# Designing an antibody against an acyl carrier protein

An aspartate in a surface loop marks this site on an acyl carrier protein from Actinomycetes. The binder is an antibody Fv. Every structure and outcome described here comes from computation, not measurement.

Target: MSENPVVRDVDTVNESEVFDGIVSMLAEMLAEFDVDPSEIGRDTEFHDDLEMESIDLVALSGLLRERWGDQVNFAQFIAGMELEQIMHVTVGQLVRFVVDSVNNPSPGGEDQP

Starting design: VH: EVQLVQSGAEVKKPGASVKVSCKASGYTFTDHFIYWVRQAPGQGLEWIGEIDPWDDYTNFNEKFKSRATLTVDTSTSTAYLELSSLRSEDTAVYYCARGRRFDYWGQGTLVTVSS VL: DIQMTQSPSSLSASVGDRVTITCKASQNISSSLAWFQQKPGKAPKGLIYSASKLQSGVPSRFSGSGSGTDFTLTISSLQPEDFATYYCQQRHNNLITFGQGTKVEIK

Modelled complex:
Amino acid sequence: MSENPVVRDVDTVNESEVFDGIVSMLAEMLAEFDVDPSEIGRDTEFHDDLEMESIDLVALSGLLRERWGDQVNFAQFIAGMELEQIMHVTVGQLVRFVVDSVNNPSPGGEDQP
Amino acid sequence: EVQLVQSGAEVKKPGASVKVSCKASGYTFTDHFIYWVRQAPGQGLEWIGEIDPWDDYTNFNEKFKSRATLTVDTSTSTAYLELSSLRSEDTAVYYCARGRRFDYWGQGTLVTVSS
Amino acid sequence: DIQMTQSPSSLSASVGDRVTITCKASQNISSSLAWFQQKPGKAPKGLIYSASKLQSGVPSRFSGSGSGTDFTLTISSLQPEDFATYYCQQRHNNLITFGQGTKVEIK
Repeated sequence: MSENPVVRDVDTVNESEVFDGIVSMLAEMLAEFDVDPSEIGRDTEFHDDLEMESIDLVALSGLLRERWGDQVNFAQFIAGMELEQIMHVTVGQLVRFVVDSVNNPSPGGEDQP
Repeated sequence: EVQLVQSGAEVKKPGASVKVSCKASGYTFTDHFIYWVRQAPGQGLEWIGEIDPWDDYTNFNEKFKSRATLTVDTSTSTAYLELSSLRSEDTAVYYCARGRRFDYWGQGTLVTVSS
Repeated sequence: DIQMTQSPSSLSASVGDRVTITCKASQNISSSLAWFQQKPGKAPKGLIYSASKLQSGVPSRFSGSGSGTDFTLTISSLQPEDFATYYCQQRHNNLITFGQGTKVEIK
């Protein structure tokens, strides 16, 4: 069976697609450091494993919105966490967050009061 | 404190299955992967696989992929390893560990497979 | 599959000695290497990750070096509590393999 072209489902993504996209963003962001993209897995921690600081996470947030739209609000994702959880946020948690945000967007975003 | 407490020792016959539990406490269970490693008597460490309790994602050593099952029960903060079609060479201490750096380990579960 | 070979298999040393253990990967694993310590009857304990980074709470007499295929764990001044078996571990491409271990014994 040859590979199937993805039937147009422009409003959804899968975990593998998002993971690969995030790894590509991280590889680009960390190109000047000795980080091997093949070391990045779903259990990779942004802070402890990739040594990313708040500024780096802000930059990542922008890339996520640029790639997958404004419904992907990483800053909001982090705001819902305890400080200890934030220090241990993983690539896998971000992948799932992006998938959920794209596939299950919040109801219409008219200028809400 | 973070603790991983494993089920007690098991004695099994060849061809049977064993299910080892690993009960976690002291942290948010779904925030960290659980890894499974075994050590045969007098031998080194052998990785079996890992599970993400957040979404049940698993990754296995190919050696075990056909016989090992990893599950979690988030309501009890417990991870499980089930190993089927046991052979005498599966006799080992089985460990669970938390996180990619194996920061915390269970006390180990001796599984003895004897004819 | 990536094989990890440790050298030596065992060694005898005295308190205060400098101890060096090597680990060789069958292919390039970049810096995806960790070191563990295990005492008899106990679960292993992590020492070094990413080839050279010290895990929290591990004494500074432990250090790791290397990249690619050749890696080294060094204990600068051996202490009584350091007599144990040491394992290297690789995790390149999210596949984990341990070395066969190096036993450090009292001379």

Numbering runs sequentially along each chain. At the start, target Asp43 meets heavy-chain Phe33, Tyr35 and Arg100 and light-chain Arg91. Each variant is built from the incumbent, the best design so far, and compared with it.

## 1. Heavy-chain Trp54Asp/Arg100His

What happens when a large aromatic becomes an acid and an arginine becomes histidine?

Result: The variant scores far below the incumbent. The tryptophan rests against target Arg96, while the arginine forms a salt bridge with target Asp43 and hydrogen bonds with Thr44 and the Glu39 backbone. The variant cannot be placed reliably, and either swap could be responsible.

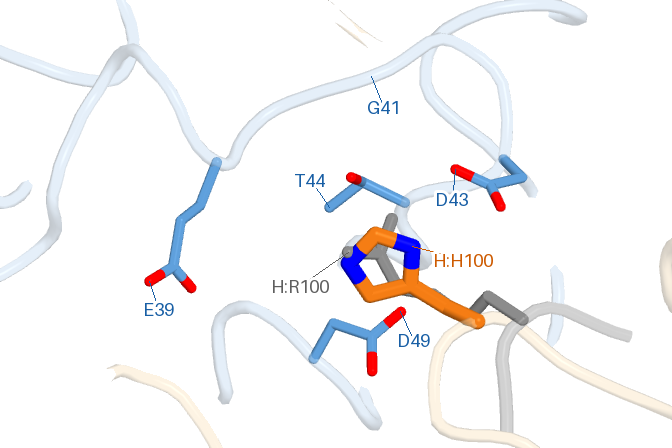
Heavy-chain Arg100His near target Glu39, Asp43 and Thr44, with the old side chain gray, the new one orange and the target's residues blue. These views use one predicted model apiece and draw its polar contacts as dashes; the text counts only contacts that most of the models share.

## 2. Heavy-chain Arg100Thr/light-chain Ser31Gln

Can threonine replace that arginine while a light-chain serine grows into glutamine?

Result: The pair is predicted to weaken binding greatly. The original serine only grazes target Glu39, and no dependable pose shows the new contacts. Short, neutral threonine cannot keep the salt bridge to target Asp43, a plausible cause that this pair does not isolate.

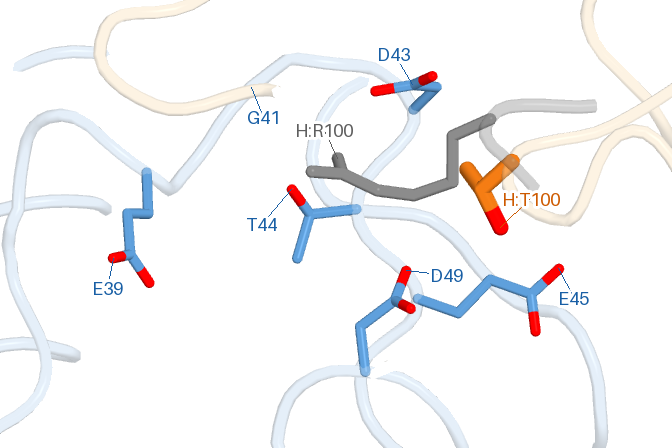
Heavy-chain Arg100Thr near target Glu39, Asp43 and Thr44.

## 3. Heavy-chain Tyr57Asn/light-chain Asn94Tyr

What if one chain gives up a tyrosine and the other gains one?

Result: This variant is far inferior by the score. In the incumbent, heavy-chain Tyr57 lies against target Arg42, and light-chain Asn94 has no steady partner. Losing one ring or accommodating the other might hurt, but the new pose is too uncertain to tell.

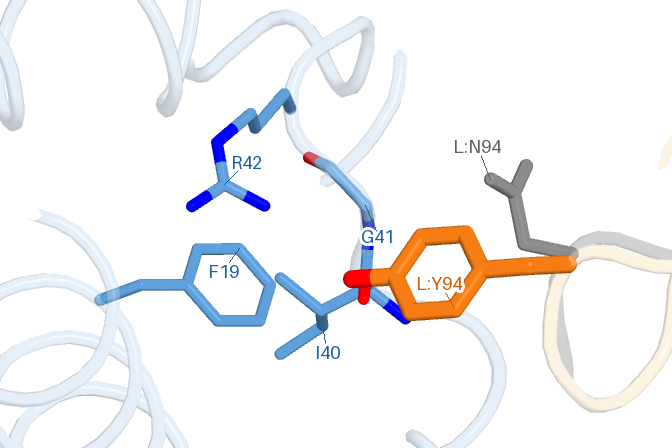
Light-chain Asn94Tyr, overlaid on the earlier design's pose, near target Phe19 and Arg42.

## 4. Heavy-chain Phe33Tyr

Does adding a hydroxyl to this CDR-H1 ring matter?

Result: The variant scores about level with the incumbent, which stays. Both rings pack against target Arg42 and Asp43, so the hydroxyl appears to add little.

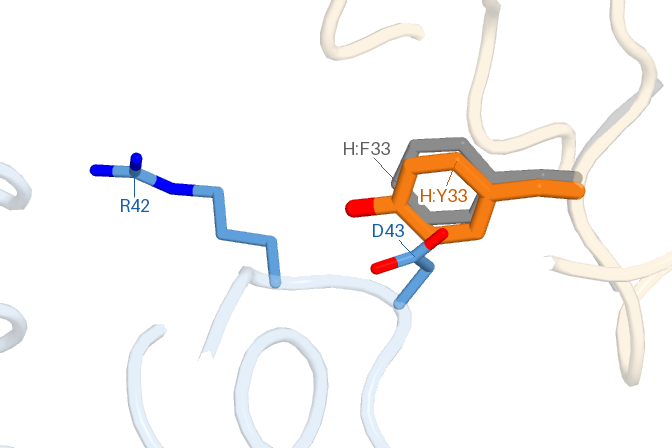
Heavy-chain Phe33Tyr beside target Arg42 and Asp43.

## 5. Light-chain Arg91Tyr

Can an aromatic ring stand in for a positive charge in CDR-L3?

Result: The swap is expected to reduce affinity. Arginine's salt bridge to target Asp43 disappears, and tyrosine finds no lasting contact. The pose shifts: heavy-chain Arg100 also loses its bridge to Asp43, while heavy-chain Arg101 gains bridges to target Glu45 and Asp48, apparently without compensating.

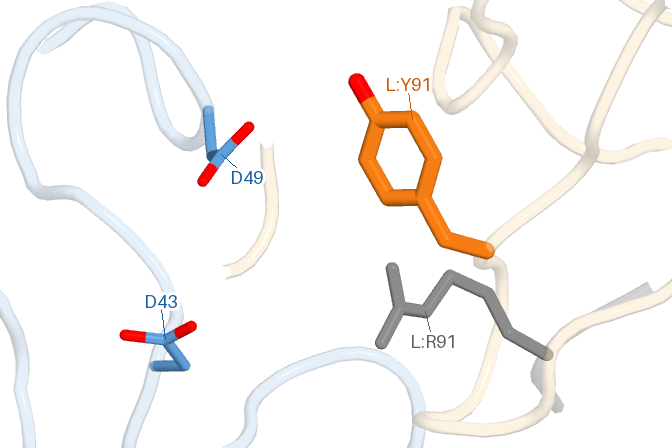
Light-chain Arg91Tyr near target Asp43 and Asp49.

## 6. Heavy-chain Asp55Glu

What does lengthening a CDR-H2 acid by one carbon do?

Result: The variant scores below the incumbent. Aspartate packs against target Arg96 and forms a salt bridge with it; the glutamate variant yields no trustworthy pose. Since the charge is unchanged, side-chain length probably matters.

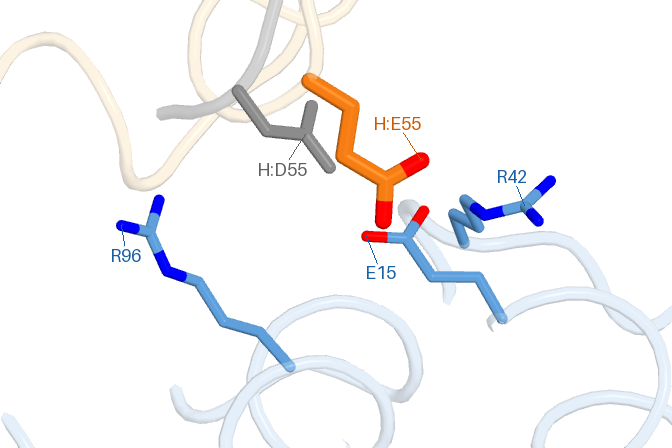
Heavy-chain Asp55Glu near target Glu15, Arg42 and Arg96.

## 7. Heavy-chain Asp31Glu

How does the same lengthening fare in CDR-H1?

Result: It is predicted to strengthen binding, and the variant becomes the incumbent. Aspartate merely brushes target Gln85, whereas glutamate packs against target His88, though close to the like charge of Glu84. Light-chain Ser31 and Ser50 also gain hydrogen bonds to target Asp36 and Glu39, respectively. These additions may outweigh the repulsion.

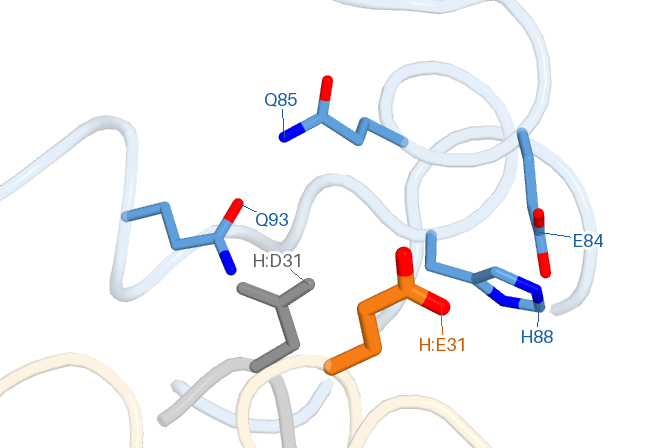
Heavy-chain Asp31Glu near target Glu84, Gln85 and His88.

## 8. Heavy-chain Glu31Thr/Arg101His

What follows when that glutamate becomes threonine and a CDR-H3 arginine becomes histidine?

Result: The variant is superior by the score, and both swaps carry forward. Threonine removes the like-charge pairing and nestles against target Glu84, Gln85 and His88. Nearby, heavy-chain Thr28 gains a hydrogen bond to target Glu84, and heavy-chain Thr30 bonds to target Gln85.

Histidine only skims target Asp49, giving up arginine's salt bridge there and its hydrogen bond to the target Asp48 backbone. Some packing on target Arg42 and Arg96 also goes. The contacts suggest a better CDR-H1 fit, but neither swap can be credited alone.

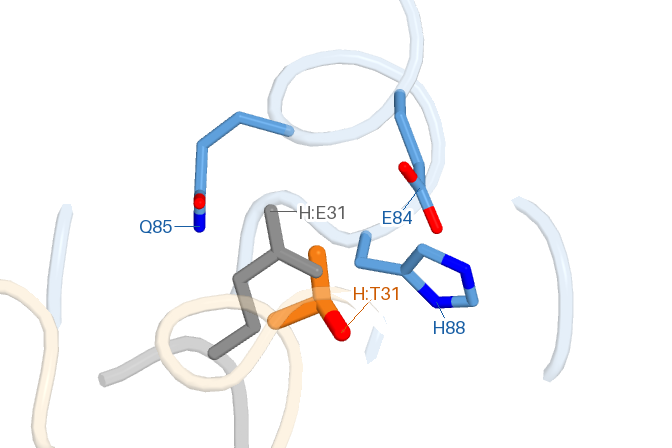
Heavy-chain Glu31Thr beside target Glu84, Gln85 and His88.

## 9. Light-chain His92Ile

How does a branched hydrocarbon compare with a polar ring in CDR-L3?

Result: Isoleucine is expected to enhance affinity and joins the incumbent. It packs against target Ser38, which histidine hardly reaches. Light-chain Ser30 trades its hydrogen bond to target Ser38 for one to Glu39 and packing against Asp36. A closer fit along this edge may explain the gain.

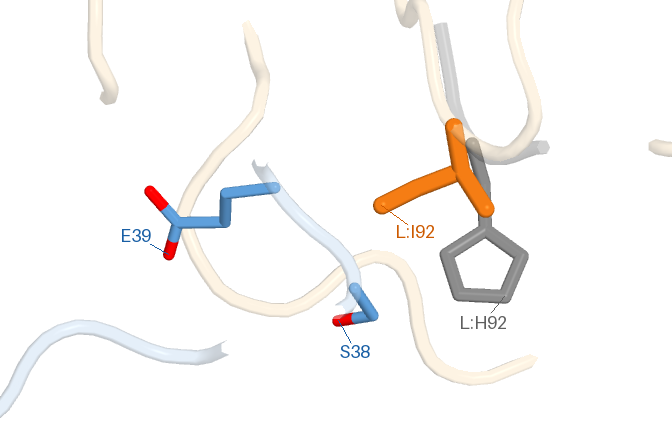
Light-chain His92Ile beside target Ser38 and Glu39.

## 10. Light-chain Ser31Lys

What does a positive charge in CDR-L1 do near an acidic stretch of the target?

Result: Predicted binding is essentially unchanged, so the incumbent stays. Lysine keeps the backbone hydrogen bond to target Glu39 and adds a salt bridge to Asp34. The cost of desolvating and ordering a flexible side chain may cancel that benefit.

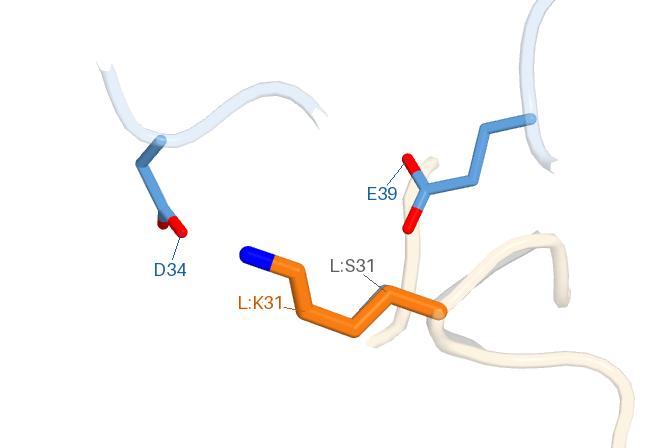
Light-chain Ser31Lys near target Asp34 and Glu39.

## 11. Light-chain Asn94Leu

Can a nonpolar side chain replace an amide of similar size?

Result: The variant is inferior by the score. In the incumbent, asparagine now packs against target Arg42 and hydrogen-bonds to its backbone. Leucine keeps only the packing, which suggests that the hydrogen bond contributes.

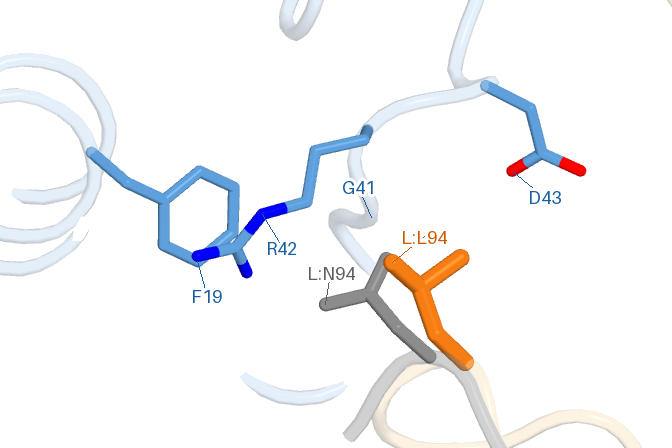
Light-chain Asn94Leu near target Phe19, Gly41 and Arg42.

## 12. Heavy-chain Tyr35Trp

What comes of exchanging this phenol for a larger indole?

Result: A large reduction in affinity is expected. Tyrosine hydrogen-bonds to target Asp43, while tryptophan only presses against it. Packing is also lost elsewhere, at target Arg96, Arg42 and Asp36, so the extra bulk may disturb the wider interface.

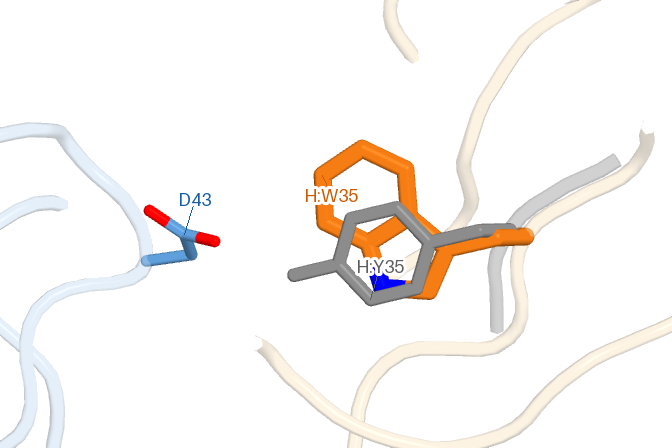
Heavy-chain Tyr35Trp beside target Asp43.

## 13. Heavy-chain Trp54Gln

How does a polar amide perform in place of the CDR-H2 tryptophan?

Result: It scores far below the incumbent. Tryptophan now spans target Met81, Gln85 and Gln93, whereas glutamine reaches only Gln93. Heavy-chain Asp52 also loses its salt bridge to target Arg96, and heavy-chain Thr30 its backbone hydrogen bond to target Gln85. The broad ring probably helps seat both loops.

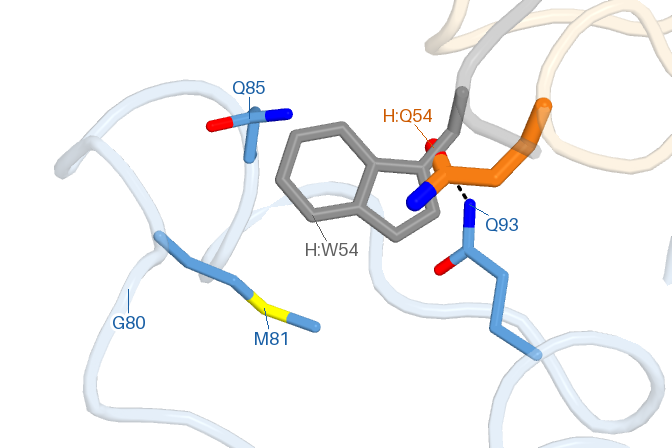
Heavy-chain Trp54Gln near target Met81, Gln85 and Gln93.

## 14. Light-chain Arg91Tyr

Does this swap behave differently now that the incumbent has changed?

Result: Once again it is predicted to weaken binding. The salt bridge to target Asp43 goes, and tyrosine makes no consistent contact. Seeing this in two backgrounds supports the inference that the charge pair matters.

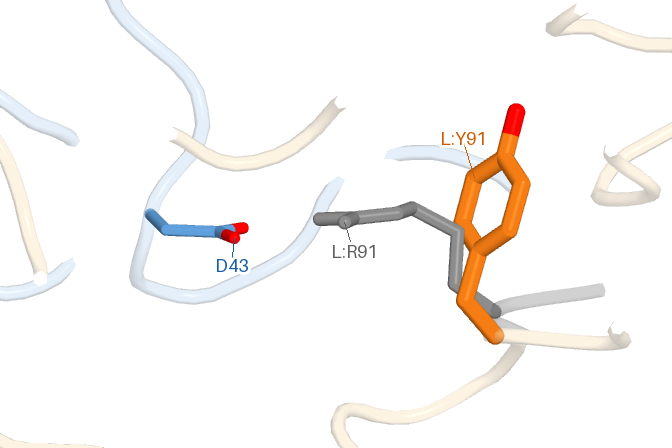
Light-chain Arg91Tyr beside target Asp43.

## 15. Heavy-chain Phe33Ser

What if this CDR-H1 ring shrinks to a small polar side chain?

Result: By the score, the variant is far inferior. Phenylalanine lies against target Asp43, but serine holds no stable contact. Light-chain Ser30 also loses contacts with target Asp36 and Glu39 while gaining a hydrogen bond to Ser38. Since tyrosine is tolerated here in the starting design, the ring seems to be what counts.

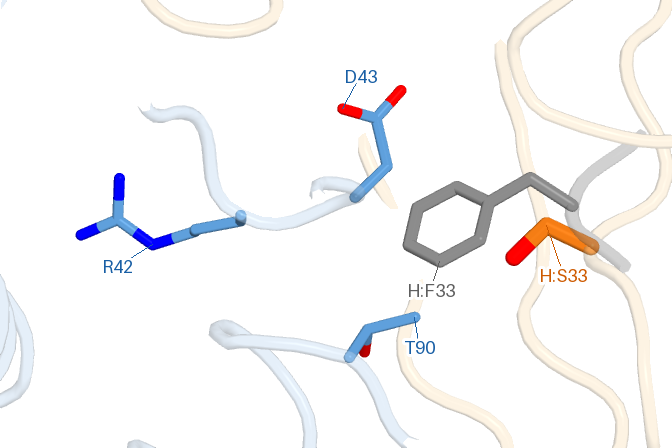
Heavy-chain Phe33Ser near target Arg42, Asp43 and Thr90.

## What this target wants

The best design is variant 9, which carries heavy-chain Asp31Thr/Arg101His and light-chain His92Ile. It scores far above the start, and its interface is predicted with confidence.

Final design: VH: EVQLVQSGAEVKKPGASVKVSCKASGYTFTTHFIYWVRQAPGQGLEWIGEIDPWDDYTNFNEKFKSRATLTVDTSTSTAYLELSSLRSEDTAVYYCARGRHFDYWGQGTLVTVSS VL: DIQMTQSPSSLSASVGDRVTITCKASQNISSSLAWFQQKPGKAPKGLIYSASKLQSGVPSRFSGSGSGTDFTLTISSLQPEDFATYYCQQRINNLITFGQGTKVEIK

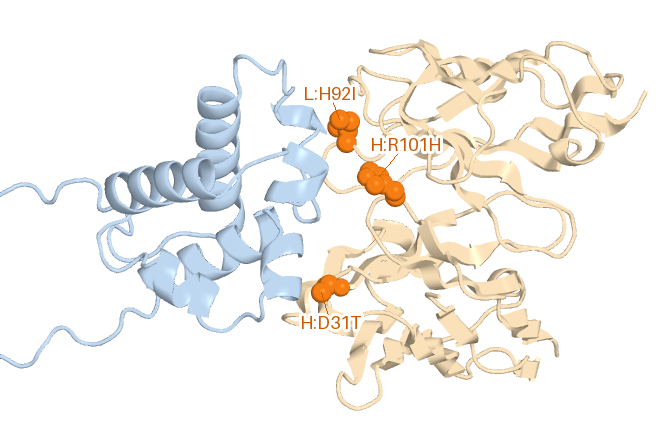
The final complex, with the target pale blue, the binder pale orange and side chains that differ from the start as orange spheres.

The predictions favor surrounding target Asp43 with an aromatic ring at heavy-chain 33, a hydrogen-bonding tyrosine at heavy-chain 35 and an arginine at light-chain 91. Heavy-chain Arg100 appears to belong in this group, although it is changed only in paired swaps.

Along the target's Met81 to Arg96 stretch, they favor a broad tryptophan at heavy-chain 54 and a short acid at heavy-chain 55. A small neutral threonine at heavy-chain 31 fits beside target Glu84, with its benefit seen only together with heavy-chain His101. On the light-chain side, isoleucine at 92 suits target Ser38, and asparagine at 94 bonds to the target Arg42 backbone.

The predictions argue against stripping away the packing rings, replacing these polar partners with hydrophobic bulk, or lengthening the acid that faces target Arg96. Keeping the close fit around target Asp43 appears to count for more than adding a salt bridge at the rim.